The target was a phage protein, or possibly one domain of it. Its binding site lay mainly across a set of β-strands, where exposed tyrosines and other hydrophobic side chains sat among acidic residues.

Target sequence: MEQLTIFDVMDETKNKLYEVLEKNGLDYKIHKYYLYSDYEGAVQYYYIRTTDNTIIDLCISDFPEIFAIHKGFRDKQIRKINNWNL

The starting binder was a helical miniprotein of 94 residues: HLSEKEIKEKKKIIYHVFWKINAFLNHKVPEIVEKNKERIQKVFLELADEMVGLSDKNIEKFKKEMLEELKKRKIKSVEEIIELARKLVKKFLQ

Co-folded model of the target and the binder:
Amino acid sequence: MEQLTIFDVMDETKNKLYEVLEKNGLDYKIHKYYLYSDYEGAVQYYYIRTTDNTIIDLCISDFPEIFAIHKGFRDKQIRKINNWNL
Amino acid sequence: HLSEKEIKEKKKIIYHVFWKINAFLNHKVPEIVEKNKERIQKVFLELADEMVGLSDKNIEKFKKEMLEELKKRKIKSVEEIIELARKLVKKFLQ
Repeated sequence: MEQLTIFDVMDETKNKLYEVLEKNGLDYKIHKYYLYSDYEGAVQYYYIRTTDNTIIDLCISDFPEIFAIHKGFRDKQIRKINNWNL
Repeated sequence: HLSEKEIKEKKKIIYHVFWKINAFLNHKVPEIVEKNKERIQKVFLELADEMVGLSDKNIEKFKKEMLEELKKRKIKSVEEIIELARKLVKKFLQ
């Protein structure tokens, strides 16, 4: 389990992503994140990989939301990736 | 007919549709999406401008039809994604 560092706190984008996760009742720790699309700054799609190898698709916008949560290869639930909610 | 503010708010709704399509594609065909991120985003922005005149109901129908078709297909190229999106937008604009 990775701990938050002082550099994690100073990362404004990472802080915004954690805010969205927290508002949705999720306590995942972000390992890496990628900005995959940016619609004029109004809707920004982030692809997040957590420390426990969970993949989260989420947007930052006026109405932040999570589209899907997928498990990586950590357990049997991860291999059922086609069970995500569309 | 629509004010500048109304157009901007409508585009946000459409942008929310396209980011979800992009997320689905990133899981289904990540290699294609990774290599073509800028082209896909440019096309989706152009299509969003065209879709401003659609009702929210038809925008939601577009999303569902696009995702259903993408689920069914063996996607081999970015051109297939773009052609499908253009075809569906044209269908809803007629």

The binder laid its first helix across the strands, while its second helix met the target from Y36 to Y39. All structures and binding outcomes here were computed, and none was checked by experiment. A script chose the substitutions, making each new design from the best design so far.

The first design made H16K in the binder's first helix, where the histidine rested against target V43 and E65 and hydrogen-bonded to S61 and E65. With H16K, the modelled complex seemed more loosely bound, and the histidine stayed. The variant could not be placed reliably. Lysine might look a natural partner for E65, but its flexible chain probably could not reproduce the hydrogen-bond geometry of a compact ring.

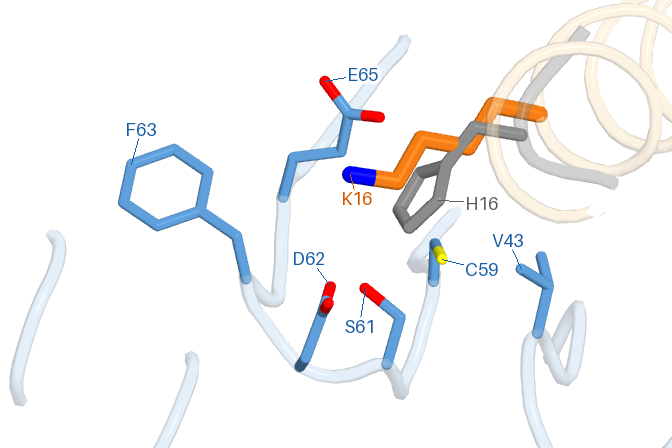
Binder H16K near target V43, S61 and E65, with the old side chain gray, the new one orange and target residues blue. Here and below, any dashes link polar atoms that lie close in one sampled model; the text counts only contacts that most of the models share.

The next design combined L45K and M66L. Binder L45, in the second helix, lay against target Y39, while M66 in the third made no lasting target contact. The pair improved predicted affinity and was carried forward. K45 still met Y39, as lysine's long hydrocarbon stem allows, and binder N22 gained hydrogen bonds to target S37 and Y39, although binder Y15 lost touch with target A42. The new bonds may explain the gain, but neither substitution can be credited alone.

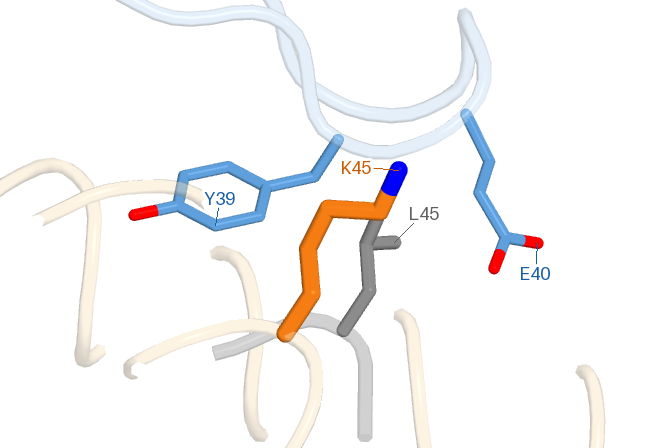
Binder L45K beside target Y39 and E40.

K12E and K28Y both fell in the first helix. Binder K12 had touched target A42 and formed a salt bridge with D62, whereas K28 had no regular partner. Where these substitutions were made, predicted affinity fell steeply, and both were dropped. No dependable binding arrangement emerged. A carboxylate facing D62 would turn attraction into repulsion, a plausible cause, though K28Y may have contributed.

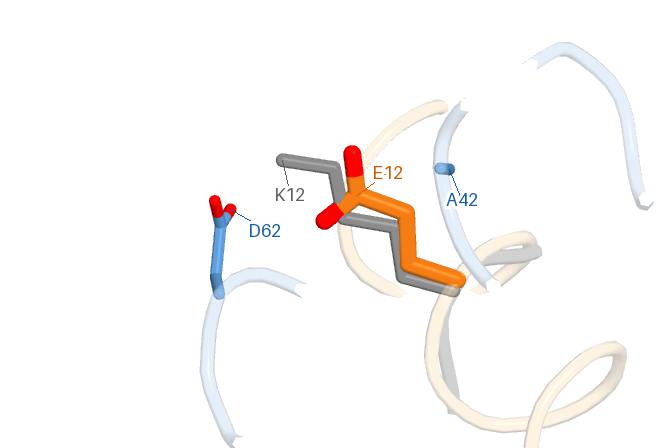
Binder K12E, overlaid on the earlier design's pose, with target A42 and D62.

Binder A23 sat against target Y45, D57 and F67, and binder K63, in the third helix, only grazed target L86. When A23I and K63H were tried together, modelled binding dropped sharply, so neither was kept. The variant's contacts were uncertain. Isoleucine branches right beside the backbone and may have fitted poorly where the helix lay close to the strands, but its effect was not isolated.

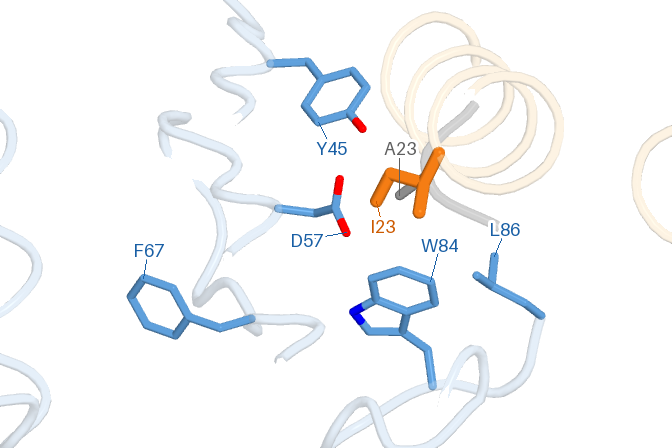
Binder A23I with target Y45, D57 and F67.

H16I replaced the binder histidine that now touched target V43 and F63 and still bonded to S61 and E65. With isoleucine there, the predicted complex seemed far more loosely bound, and the change was rejected. I16 retained only the V43 contact, and a new salt bridge from binder K11 to target E40 did not compensate. Hydrophobic contact alone was apparently too little at this partly polar spot.

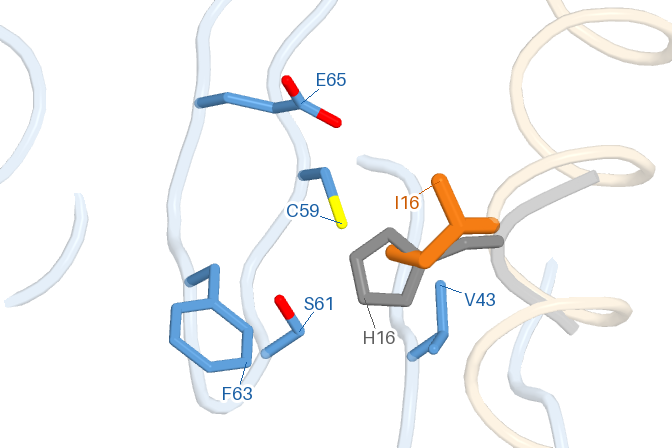
Binder H16I among target V43, S61, F63 and E65.

Another design paired N22V with Q41I. Binder N22 hydrogen-bonded to target S37 and Y39 and touched Y45. Binder Q41, in the second helix, lay along target S37, D38 and Y39 and bonded to the D38 backbone. The pair greatly weakened predicted affinity and was discarded. The binder's position was left unresolved. Both new side chains lack hydrogen-bonding groups, and both are β-branched, which can be awkward in a helix, so either could have been responsible.

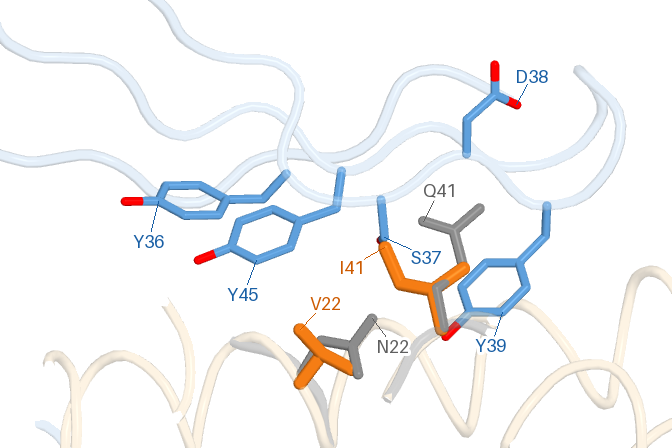
Binder N22V and Q41I, superimposed on the earlier design's pose, with target S37, D38, Y39 and Y45.

Q41L changed only that binder glutamine, with its hydrogen bond to the target D38 backbone. Where leucine went in, computed affinity climbed, and this became the best design so far. L41 nestled against target S37 and Y39 and let go of D38. Meanwhile target E40 gained a salt bridge from binder K45 and lost its hydrogen bond from binder Y15. The backbone bond was evidently dispensable, perhaps because leucine suits both a helix and a neighboring aromatic ring.

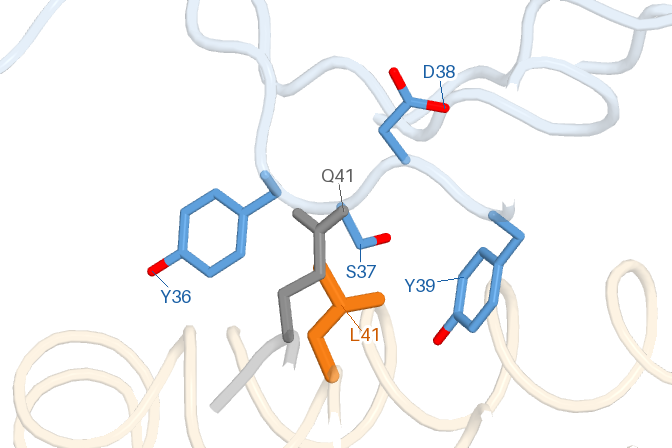
Binder Q41L alongside target S37, D38 and Y39.

K12Y put an aromatic ring in place of the binder lysine that paired with target D62. Once it was tried, binding dropped a long way in the model, and the lysine was retained. The variant had no well-defined placement. Since tyrosine is neutral, this suggested that losing the salt bridge was costly even without the repulsion a glutamate would add.

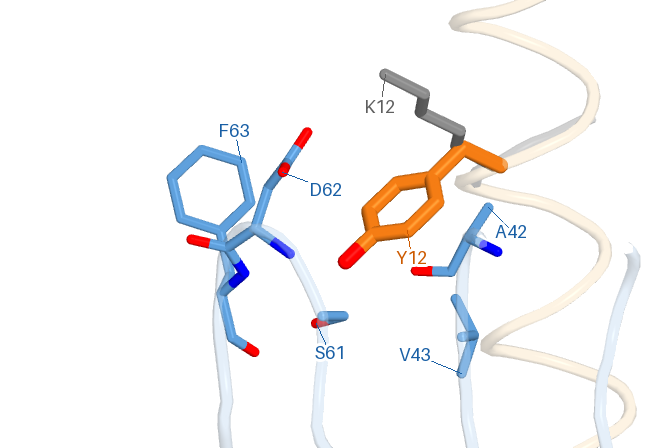
Binder K12Y, laid onto the earlier design's pose, near target A42, D62 and F63.

E34Y and K37A altered the second helix. Binder E34 brushed target Y36, while binder K37 leaned on that ring and hydrogen-bonded to target Y34. With both substitutions, the modelled complex seemed less tightly bound, and the design was set aside. Neither new side chain held a consistent target contact. Alanine's short reach probably mattered, and the added tyrosine supplied no replacement.

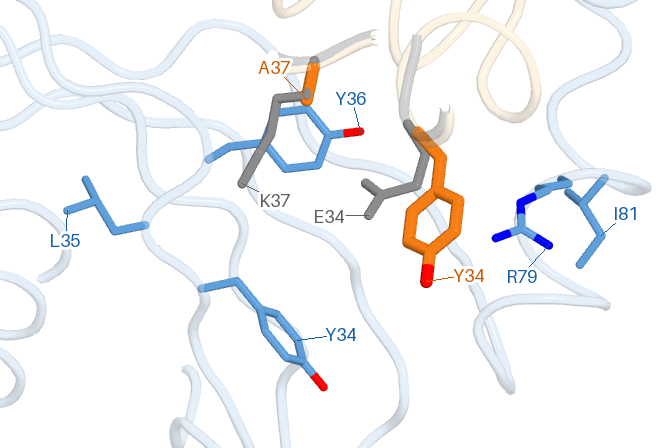
Binder E34Y and K37A opposite the target's Y34 and Y36.

Y15Q and F18R replaced two aromatics of the first helix. Binder Y15 had covered target Y39, E40 and V43, and binder F18 also met Y39. These substitutions severely weakened expected affinity and were not adopted. No trustworthy contacts could be read from the variant. Exchanging both rings for flexible polar chains probably stripped away much of the hydrophobic enclosure around Y39.

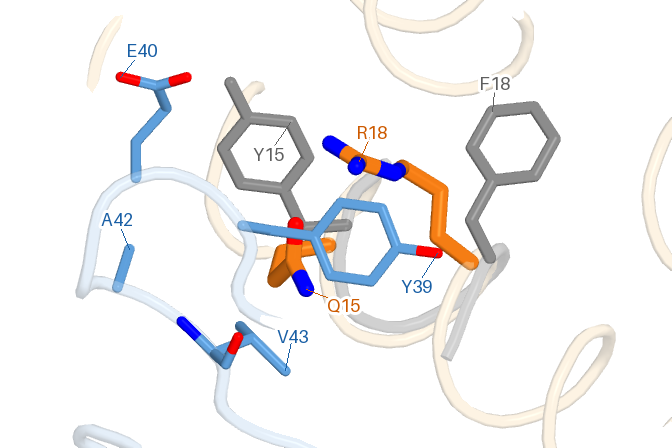
Binder Y15Q and F18R, overlaid on the earlier design's pose, with target Y39, E40, A42 and V43.

W19F came together with V33S. Binder W19 occupied the middle of the site, touching target V43, Y45, D57, L58, C59, E65 and F67, and binder V33, in a loop, touched target Y36. Where both changes were made, predicted affinity rose, giving a new best design so far. F19 kept the tryptophan's partners except V43 and E65, while S33 had no persistent contact.

Elsewhere, binder H16 and N22 gained packing against target S61 and Y36, respectively. Binder Y15 traded its packing against target E40 for a hydrogen bond, and binder K45 lost its salt bridge. The smaller ring may have let the helix settle more comfortably, though the serine's share is unknown.

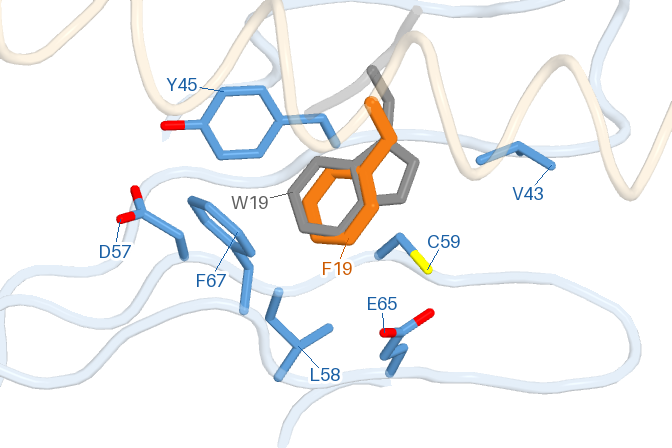
Binder W19F amid target V43, Y45, D57, L58, C59, E65 and F67.

Binder H16 now lay against target V43 and S61 and bonded to S61 and E65. Farther along the helix, binder N26 touched target Y36 and Y47 and bonded to Y45 and R74. H16R and N26A were tried together, and modelled binding dropped, so both were abandoned. R16 touched target V43 and F63, and A26 touched Y36, Y45 and Y47, while binder N22 lost its packing against target Y39. Neither new residue hydrogen-bonded to the target, which was the likely cost.

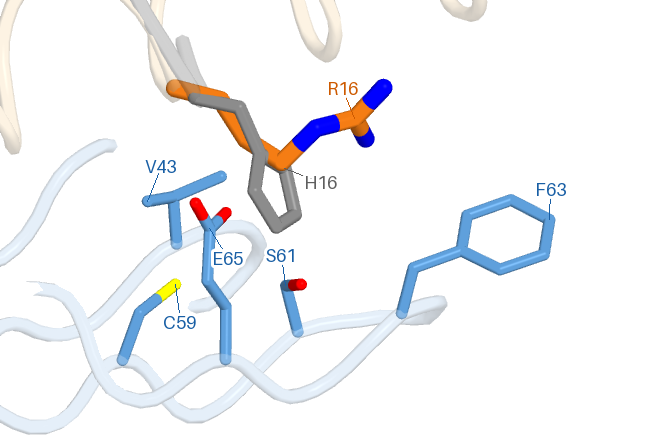
Binder H16R with target V43, S61, F63 and E65.

L41K introduced a charge where the binder's leucine rested on target Y39. With this substitution, the computed complex seemed much more loosely bound, and leucine stayed. K41 still reached Y39, and binder Y15 shifted its packing from target A42 to E40. However, binder N22 no longer packed against Y39, and binder N26 lost its bond to target R74. A charged group may have been poorly accommodated here, unsettling contacts beyond its own.

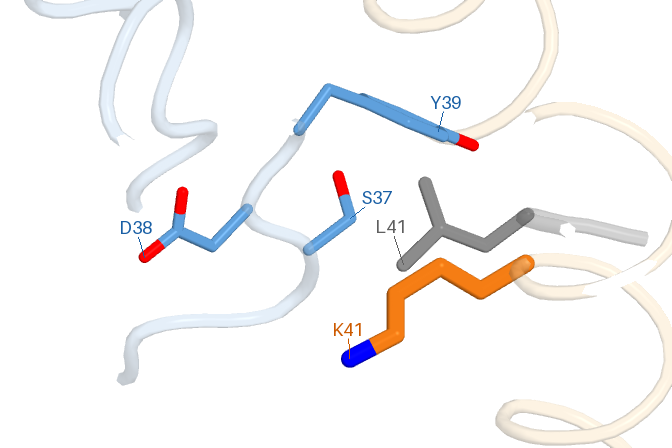
Binder L41K next to target S37, D38 and Y39.

The following design carried F18Y and K20Y. Binder F18 contacted target Y39, and binder K20 lay against target F67 while forming a salt bridge with E65. The combination weakened predicted affinity by a wide margin and was not kept. How the variant would sit remained unclear. Tyrosine at position 20 could not preserve the charge pair, and the extra hydroxyl at 18 may have been hard to accommodate, but the two effects could not be separated.

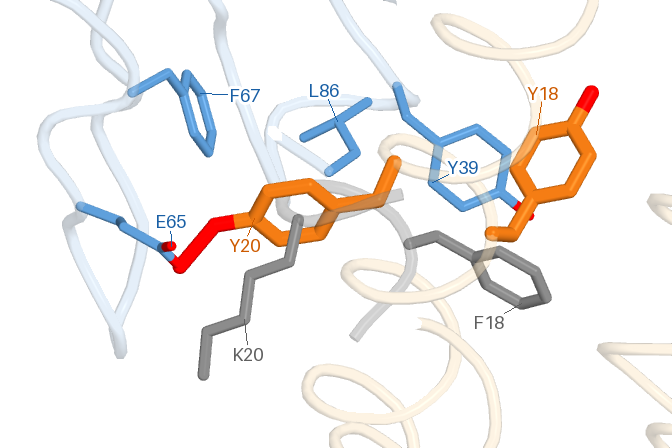
Binder K20Y and F18Y with target Y39, E65, F67 and L86.

H27R lay near the end of the binder's first helix, where the histidine touched and hydrogen-bonded to both target D57 and H70. Where arginine took its place, predicted affinity was roughly preserved, and the best design so far remained unchanged. R27 kept the interactions with H70 but lost D57, and binder N26 lost its bond to target R74. Either those contacts mattered little, or the positive charge near an acidic surface made up for them.

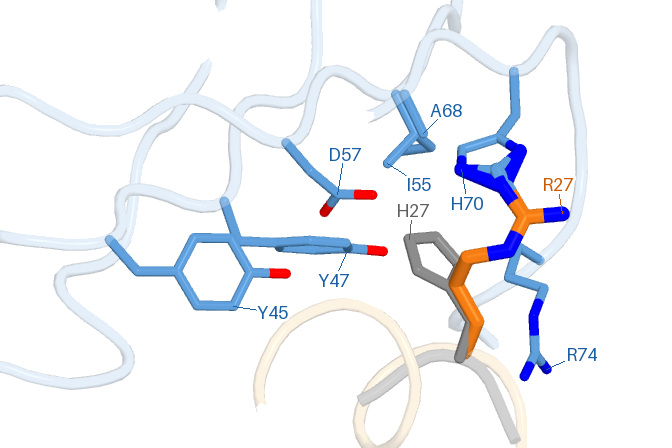
Binder H27R near target D57, H70 and R74.

A23E and L41V changed the binder alanine facing target Y45, D57 and F67 and the leucine on target Y39. When they were tried, binding fell heavily in the model, and both were rejected. No convincing docked arrangement resulted. Glutamate would bring bulk and negative charge close to D57, while the shorter valine might reach Y39 poorly, so both were plausible liabilities.

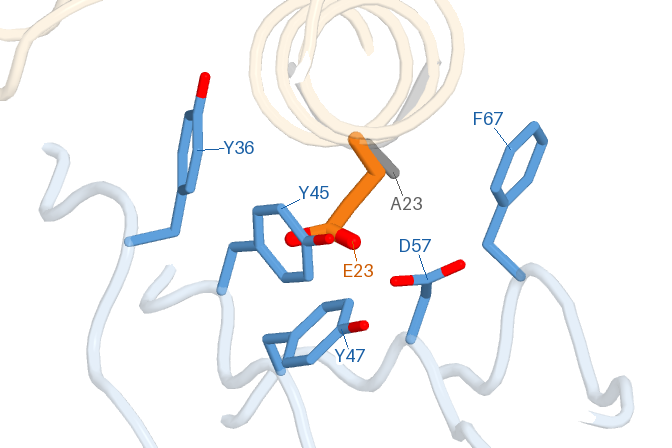
Binder A23E, superimposed on the earlier design's pose, with target Y45, D57 and F67.

E9D and A23L both lay in the first helix. Binder E9 sat near the like-charged target D62, and A23 still faced target Y45, D57 and F67. With this pair, the predicted complex seemed more loosely bound, and it was not carried forward. D9 made no regular contact, while L23 kept alanine's partners. Binder F19 shifted from target D57 toward V43, and binder H16 lost its packing against target S61 and its bond to E65. New contacts from binder Y15 and I75, to target E40 and W84 respectively, did not offset this. The bulkier leucine may have nudged the helix out of position, although E9D could also have played a part.

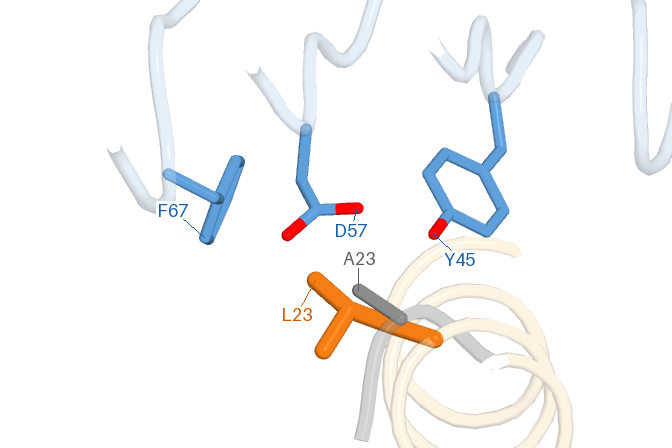
Binder A23L facing target Y45, D57 and F67.

H16R was then combined with N26S, replacing the binder histidine bonded to target S61 and E65 and the asparagine bonded to target Y45 and R74. This pairing greatly weakened computed affinity and was discarded. The binder had no reliable placement. The design differed from the H16R and N26A variant only at position 26, so serine fared worse than alanine in that setting, perhaps because it favors a helix less and offers the tyrosines a more polar surface.

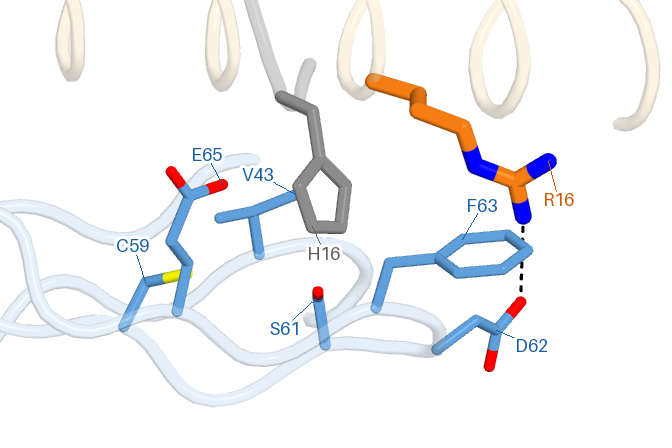
Binder H16R among target V43, S61, D62, F63 and E65.

K11R exchanged one positive residue for another in the binder's first helix, where the lysine only skimmed target E40. When it was tried, modelled binding dropped sharply, and the lysine stayed. The variant could not be positioned with any certainty, and so marginal a contact does not explain so large a loss.

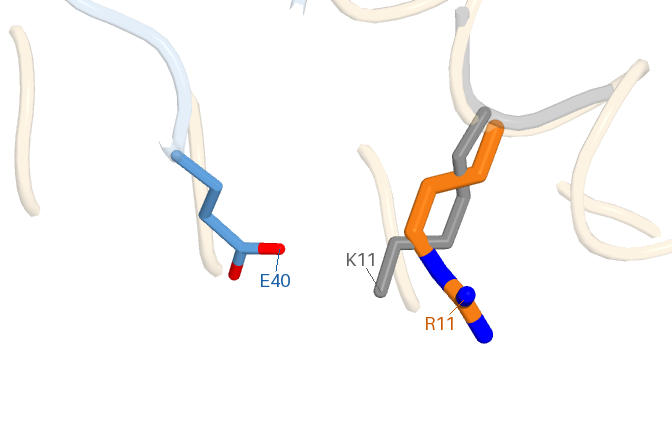
Binder K11R, laid onto the earlier design's pose, beside target E40.

The best design overall was the one that added W19F and V33S to Q41L, L45K and M66L. It was predicted to bind far better than the starting binder, and its interface was modelled with confidence.

Final sequence: HLSEKEIKEKKKIIYHVFFKINAFLNHKVPEISEKNKERILKVFKELADEMVGLSDKNIEKFKKELLEELKKRKIKSVEEIIELARKLVKKFLQ

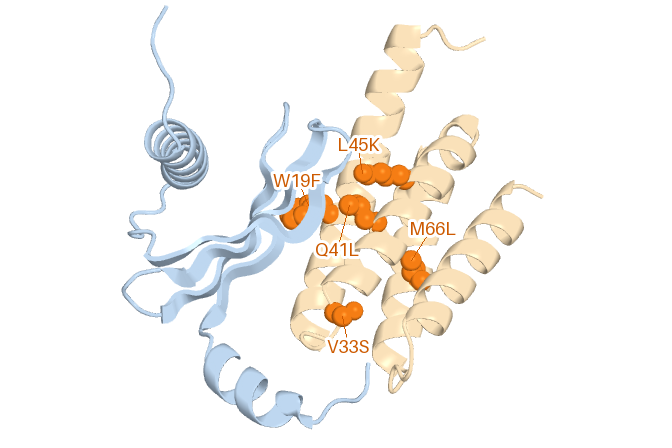
The whole final complex, with the target pale blue, the binder pale orange and the side chains that differ from the start as orange spheres.

The predictions favored a binder whose first helix fitted closely against the target's strands, with phenylalanine at position 19 and a small alanine at 23 over target Y45, D57 and F67. They also favored surrounding target Y39 with aromatic rings at binder positions 15, 18 and 44, leucine at 41 and the stem of a lysine at 45. Of the retained substitutions, only Q41L was shown to help on its own.

Around those patches, the preferred side chains were polar and specific. Binder K12 and K20 paired with target D62 and E65, and binder H16 bonded to target S61 and E65. Asparagines at binder positions 22 and 26, with lysine at 37, engaged the target's tyrosines, while position 27 accepted either histidine or arginine against target H70.

The predictions argued most directly against replacing binder H16 or K12, putting lysine at 41 or, for unclear reasons, putting arginine at 11. On the less certain evidence of paired substitutions, they also disfavored bulk or negative charge at 23, removing the rings at 15 and 18, and giving up the polar contacts at 20, 22, 26 and 37.